# Mutations in a minibinder against an AraC-type DNA-binding protein

The target was an AraC-type DNA-binding domain-containing protein from Eubacteriales.

Target sequence: MNTTTLKSVFKAVYGMPIASYMKEYRMKLASNMLLQEDKSISELAAAVGYKSQSKFTSAFRDIFQILPTAYQKQVSYTNALANA

Starting binder: SESVAEQVREALAAGDTDRALVILMNLVNYLLGDIDDDGDYYDYDEDDVREDGEDALEMLEENADNLDPETRDTLIKIYRVLLSQ

This is the structural model for those sequences.
């Protein structure tokens, strides 16, 4: 089986391209790390395998419809209220 | 300086399944060669990328019981196809 056939079979079975599946999984990991850790956005990008923070930021927004910095600020605010 | 296989083993031994999965997915992107995603992932400059893939498949089949079974089975299938080329 070549890579073209692999991509077609994967999409038929999983309902999305391989690249989309792995991108979504990386972004879910990133969102969970934001809930549990005080990382910079560049550290977060590296932790989920992105060398480019700008590419990571674009991917995160594509999946969650919010920038990582805005999400991080909301998590920090919510945590501050919970600990007050 | 650590090989990809060593990094995966270390992550799995530490119970860091998330990091192990990221490393495994980076290697899939590299072995695939034609990525539709415009991500800028890890660079694999070493000539033994195929050997790293073979080691990753062995670890998935033998030592990755703490991964989600559906995710593990998906990665096994992908690696088997990529390495058969």
């Amino acid at each position: 089986m070549n890579t073209t056939t692999l991509k077609s079979v994967f999409k038929a079975v999983y309902g999305m391209p391989i690249a989309s599946y792995m991108k979504e999984y990386r972004m879910k990991l990133a969102s969970n790390m934001l809930l549990q850790e005080d990382k910079s956005i560049s550290e977060l990008a590296a932790a989920v395998g992105y060398k480019s923070q700008s590419k990571f930021t674009s991917a995160f927004r594509d999946i969650f419809q919010i920038l990582p910095t805005a999400y991080q600020k909301q998590v920090s605010y919510t945590n501050a209220l919970a600990n007050a | 300086s650590e090989s990809v296989a060593e990094q995966v083993r270390e992550a799995l031994a530490a119970g860091d399944t998330d990091r192990a999965l990221v490393i495994l997915m980076n290697l899939v992107n590299y072995l695939l060669g034609d990525i539709d995603d415009d991500g800028d992932y890890y660079d694999y400059d070493e000539d033994d990328v195929r050997e790293d893939g073979e080691d990753a498949l062995e670890m998935l089949e033998e030592n990755a019981d703490n991964l989600d079974p559906e995710t593990r089975d998906t990665l096994i299938k992908i690696y088997r196809v990529l390495l058969s080329q």

All structures and binding outcomes here came from prediction, and none was measured.

Variant 1. The mutation N29→L, in binder helix 2, gave a far better predicted binder. Asparagine had hydrogen-bonded to target R26, whereas leucine lay against target A19 and M22. Covering that nonpolar patch probably outweighed the lost bond, even though binder D40 also lost its backbone bond to target K51, and binder Y42 left target G49. The mutation was kept.

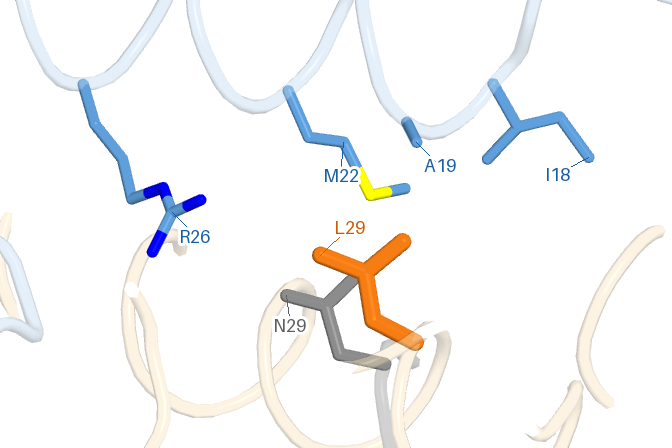
N29→L beside target I18, A19, M22 and R26, with the old side chain gray, the new one orange and target residues blue. Only one of the repeated predictions is pictured each time, with dashes for its possible hydrogen bonds; the text follows the consensus of the predictions, so the two can differ.

Variant 2. I78→W, in helix 4, left the predicted hold on the target far looser than in the best design so far. Isoleucine had rested on target L6 and F10; tryptophan retained both and reached target I18. The added contact did not help, perhaps because the large, rigid ring fitted the space poorly.

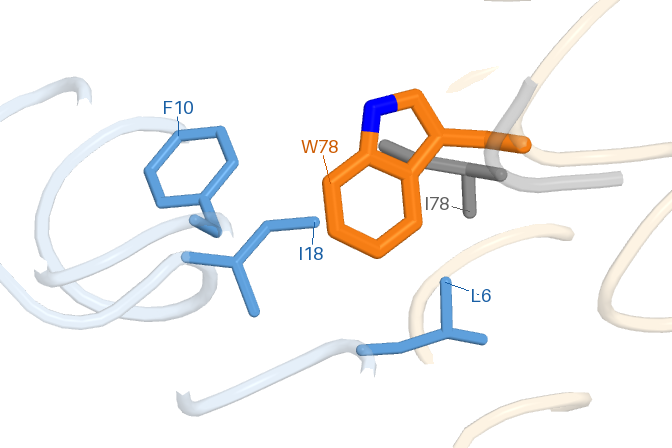
I78→W with target L6, F10 and I18.

Variant 3. Next came M25→Q, in helix 2, which tended to leave predicted binding alone. Both side chains sat against target M22 and Y25. Glutamine is more polar but similar in length, which may have let it fill the same space. Methionine stayed.

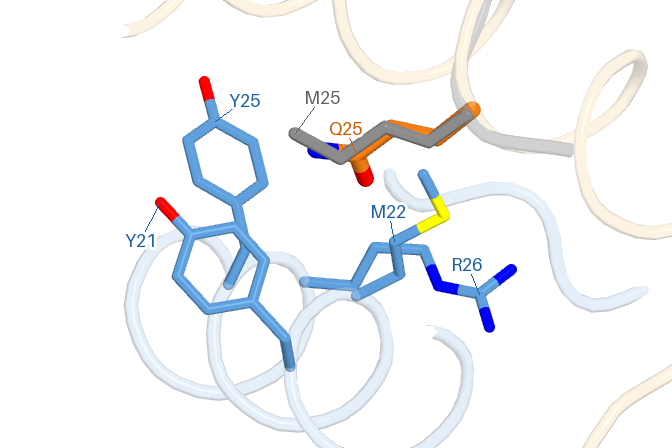
M25→Q with target Y21, M22, Y25 and R26.

Variant 4. With the loop mutation Y41→R, the binder was predicted to perform like the best design so far. Arginine preserved tyrosine's contacts with target G49 and K51 and added A46, while binder T74 stopped packing against target Y14. The ring seemed dispensable, but the mutation was not adopted.

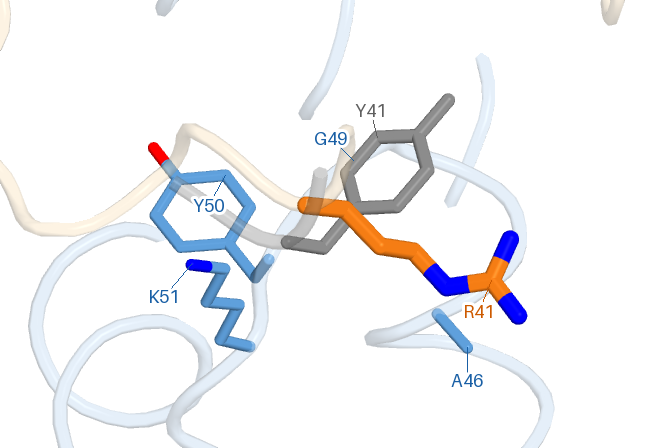
Y41→R with target A46, G49, Y50 and K51.

Variant 5. L75→R, in helix 4, made a far worse predicted binder. Leucine had only grazed target M22, and with arginine the complex could not be modelled reliably, leaving no new contacts to interpret. Possibly the charge disturbed the binder's own hydrophobic packing.

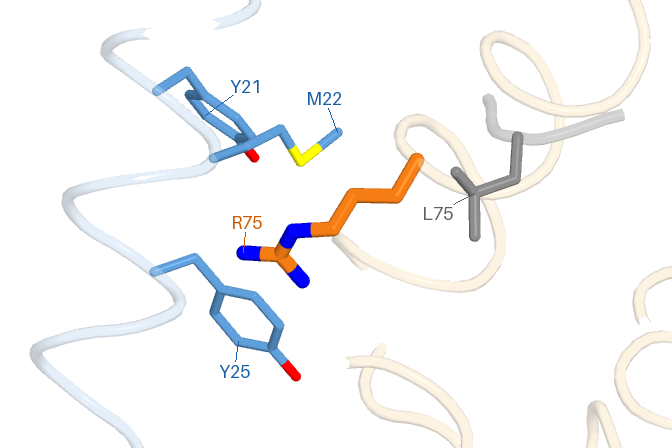
L75→R with target Y21, M22 and Y25.

Variant 6. N26→K, in helix 2, tightened the predicted hold relative to the best design so far. Asparagine's hydrogen bond to target R26 gave way to one from lysine to the backbone of target G49, and binder L21 lost contact with target Y25. Lysine's longer reach plausibly compensated for placing a positive charge near target R26. It was carried forward.

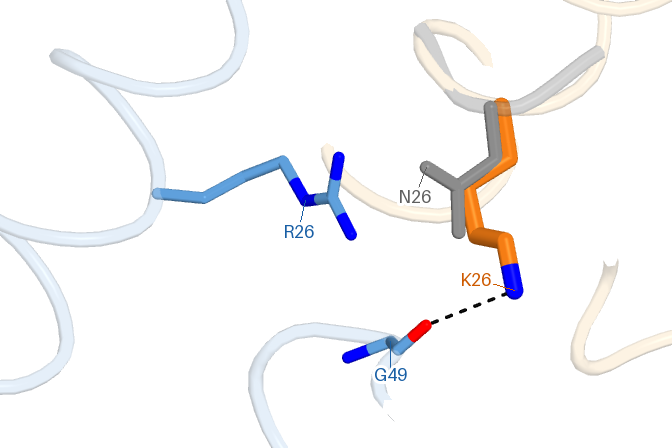
N26→K with target R26 and G49.

Variant 7. Then came T71→I, in helix 4, which improved predicted binding. Threonine had leaned on target Y25 alone, while isoleucine spanned Y21 and Y25, probably suiting those aromatic rings better. Binder D68 also gained packing and a hydrogen bond with target Y25, and binder I78 reached target I18. This mutation was kept.

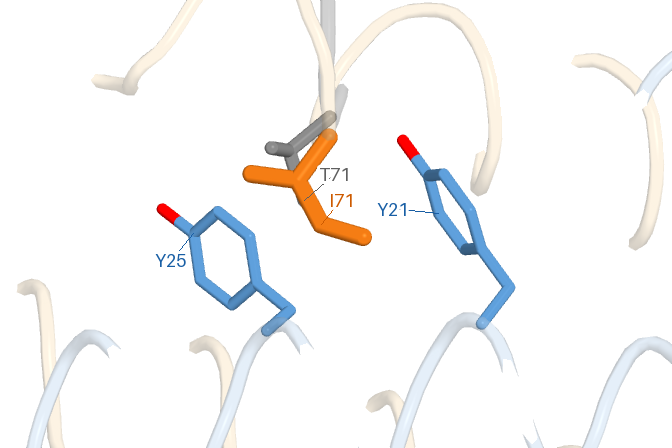
T71→I with target Y21 and Y25.

Variant 8. With L32→I, in helix 2, the modelled binder roughly matched the best design so far. Either isomer contacted target T3, K7 and I18 and made a backbone hydrogen bond to K7, suggesting that branching mattered little. Elsewhere, binder L82 met target L6 and binder I78 left target I18. Leucine stayed.

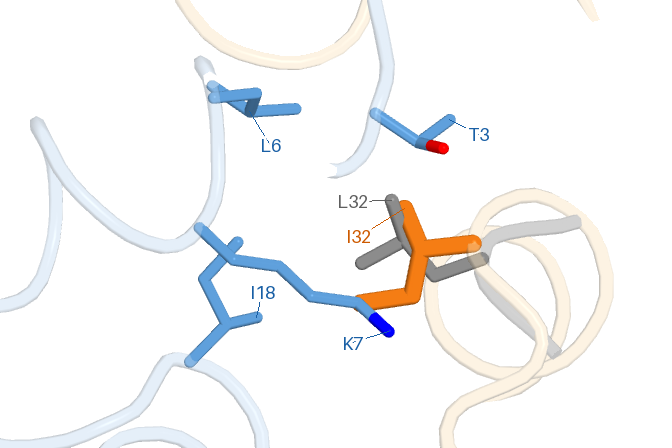
L32→I with target T3, L6, K7 and I18.

Variant 9. D68→Y, in a binder loop, yielded a worse predicted binder. Aspartate had packed against and hydrogen-bonded to target Y25, which tyrosine merely brushed, so the short acceptor probably fitted better. Binder D37 also lost its salt bridge to target K23, and binder D38 and T74 lost packing against target Y50 and F10, respectively.

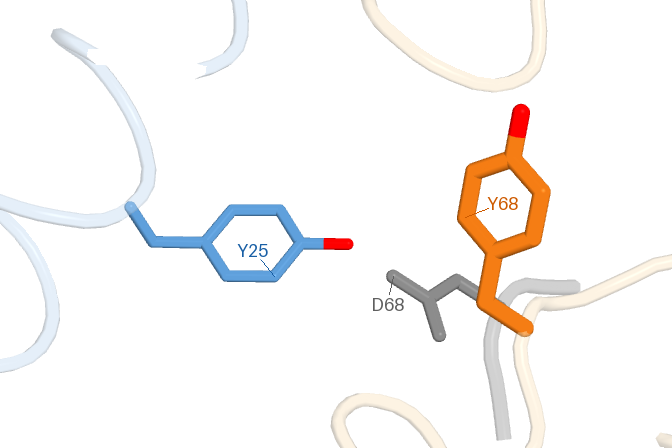
D68→Y with target Y25.

Variant 10. V22→A, in helix 2, left the computed hold far looser. Alanine still touched target R26 and V48, but presumably filled the space less fully than valine. Binder D18 reached target M33, yet the salt bridge from binder D37 to target K23 disappeared, as did the packing of binder D68 and T74 against target Y25 and F10.

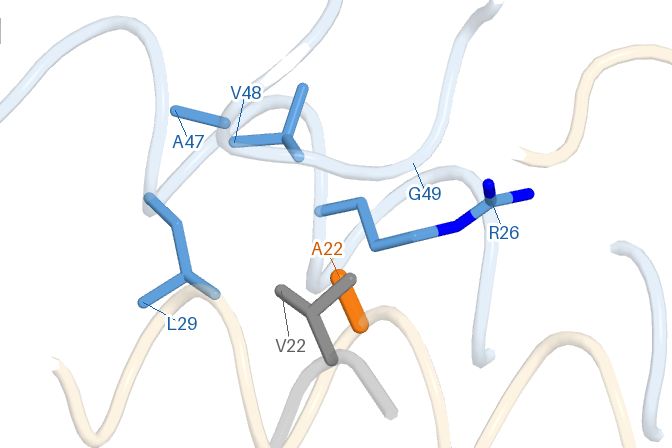
V22→A with target R26, L29, A47, V48 and G49.

Variant 11. Next was T74→I, in helix 4, which hardly altered predicted binding. Isoleucine kept threonine's contacts with target F10, Y14 and Y21 but could not hydrogen-bond to Y14. Binder E70 gained a hydrogen bond to target Y21, and binder I78 shifted from target F10 to L6. These changes may have cancelled out, and threonine stayed.

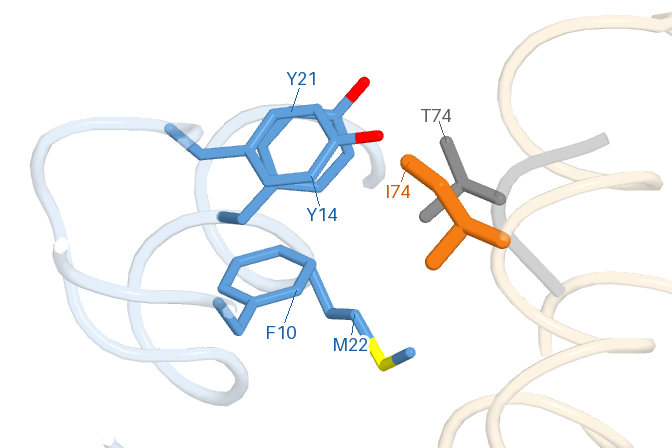
T74→I with target F10, Y14, Y21 and M22.

Variant 12. Carrying E70→D, in helix 4, the binder was expected to perform like the best design so far. Both acids only skimmed target Y21, so shortening the side chain apparently had little to disturb. The mutation was set aside.

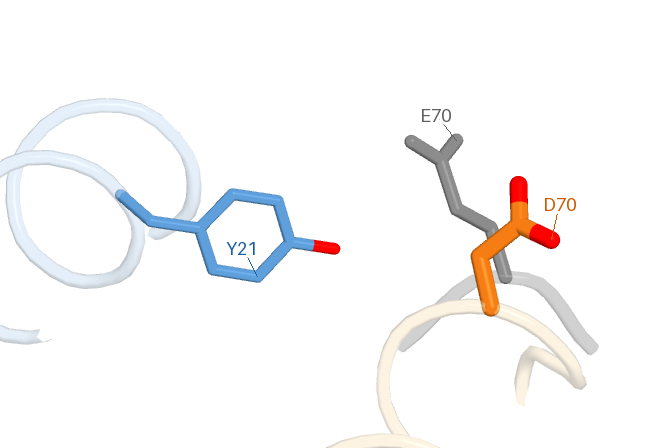
E70→D with target Y21.

Variant 13. The loop mutation D40→P was predicted to be neutral. Aspartate had rested against target K51, which proline scarcely reached, and binder D37 lost its salt bridge to target K23. Neither interaction seemed decisive, and aspartate stayed.

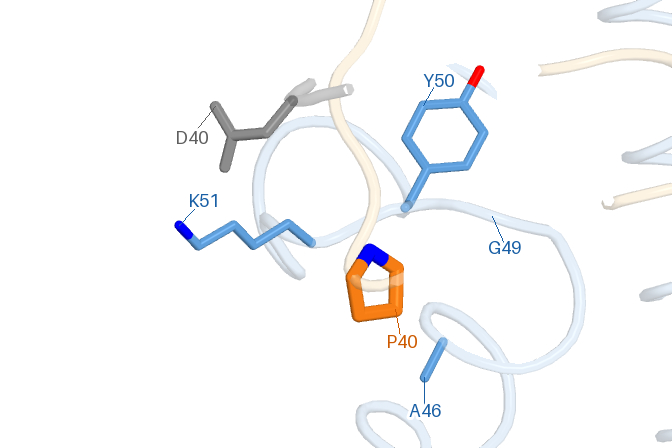
D40→P, with the old binder laid onto the new pose, beside target A46, G49, Y50 and K51.

Variant 14. D48→Q, in helix 3, left the modelled hold about as it was. Neither residue made lasting contact with the target, which probably explained the tolerance, although the bridge from binder D37 to target K23 again vanished. The mutation was not kept.

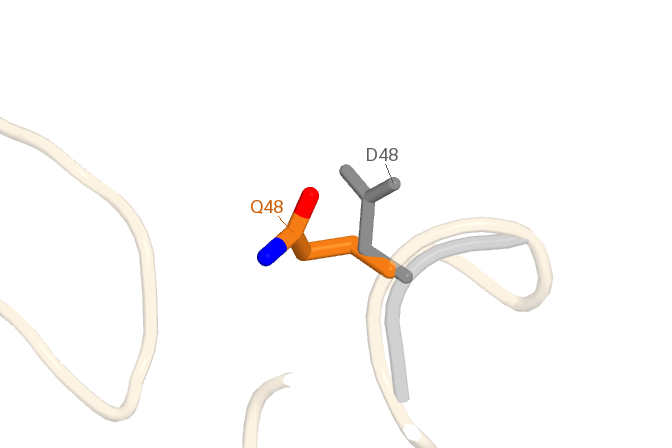
D48→Q, with no target residue near enough to draw.

Variant 15. Then came L21→F, in helix 2, which worsened predicted binding. Both residues lay against target Y25, but that tyrosine's hydrogen bond switched from binder D68 to binder D18. Binder M25 also left target R26, and binder L32 lost its backbone bond to target K7. The bulkier ring may have nudged the helix out of position.

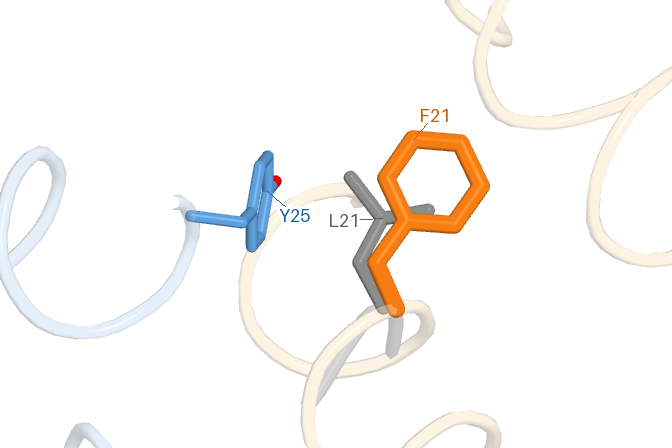
L21→F with target Y25.

Variant 16. With L82→E, in helix 4, the binder was predicted to stay level with the best design so far. Leucine had hardly met target T3, whereas glutamate hydrogen-bonded to it, as did binder Q85. Binder L29 reached target I18, while binder L32 lost packing against target K7. The new bonds perhaps only replaced bonds to water, and leucine stayed.

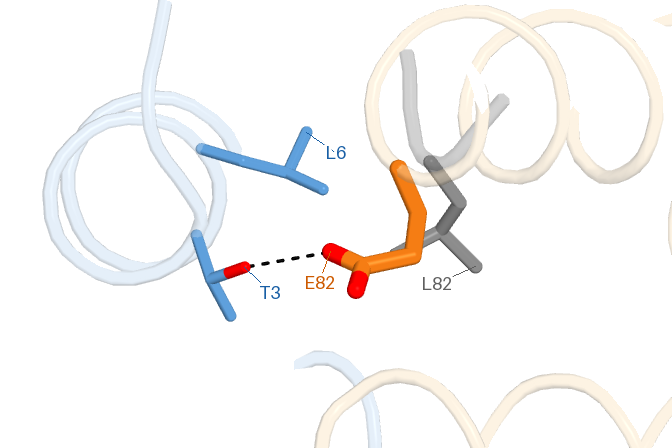
L82→E with target T3 and L6.

Variant 17. G39→V, in a binder loop, was a neutral change in the predictions. Glycine had grazed target K55; valine lightly touched target R26, G49, Y50 and K51. Binder D38 gained a salt bridge to target K55, and binder D40 a backbone bond to target G49, but binder K26 and D37 lost their links to target G49 and K23. The exchange appeared even, and glycine stayed.

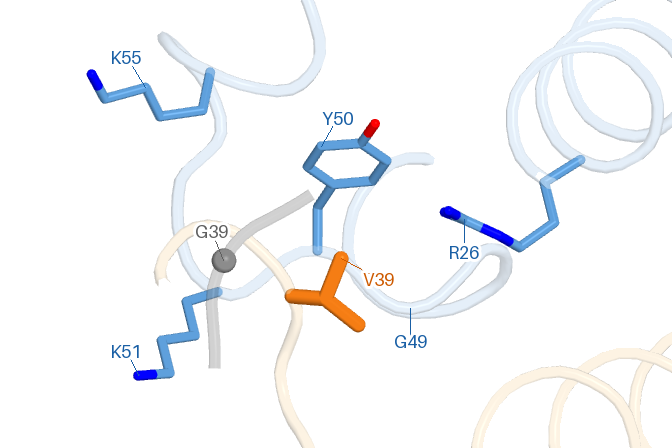
G39→V with target R26, G49, Y50, K51 and K55.

The best design overall combined N29→L, N26→K and T71→I, and was predicted to bind far better than the start, with a confidently modelled interface.

Final binder: SESVAEQVREALAAGDTDRALVILMKLVLYLLGDIDDDGDYYDYDEDDVREDGEDALEMLEENADNLDPEIRDTLIKIYRVLLSQ

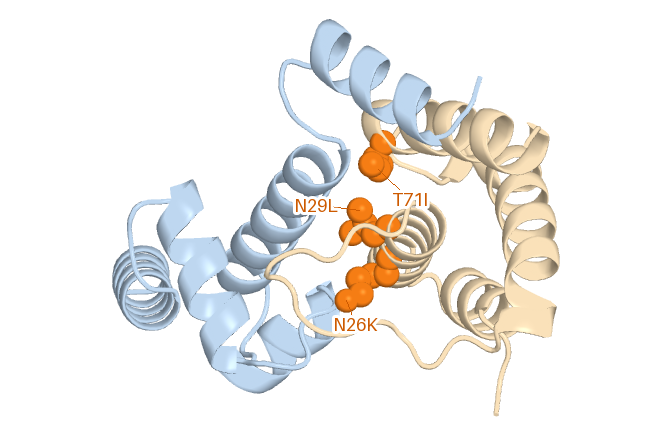
The final complex, with the target pale blue, the binder pale orange and side chains that differ from the start as orange spheres.

For this target, the predictions favored medium-sized aliphatic side chains on binder helices 2 and 4: L29 against target A19 and M22, I71 against target Y21 and Y25, V22 against target R26 and V48, L21 against target Y25, and I78 against target F10 and I18. Around this core, they favored a long donor, binder K26, reaching the backbone of target G49, and a short acceptor, binder D68, meeting target Y25. Binder positions 25, 32 and 74 also lined the interface but tolerated replacements of similar size, while the mutations tried at 39 to 41, 48, 70 and 82 made little difference.

The predictions argued against aromatic bulk at binder positions 21, 68 and 78, against shrinking V22, and against arginine at 75, even though the leucine there scarcely met the target.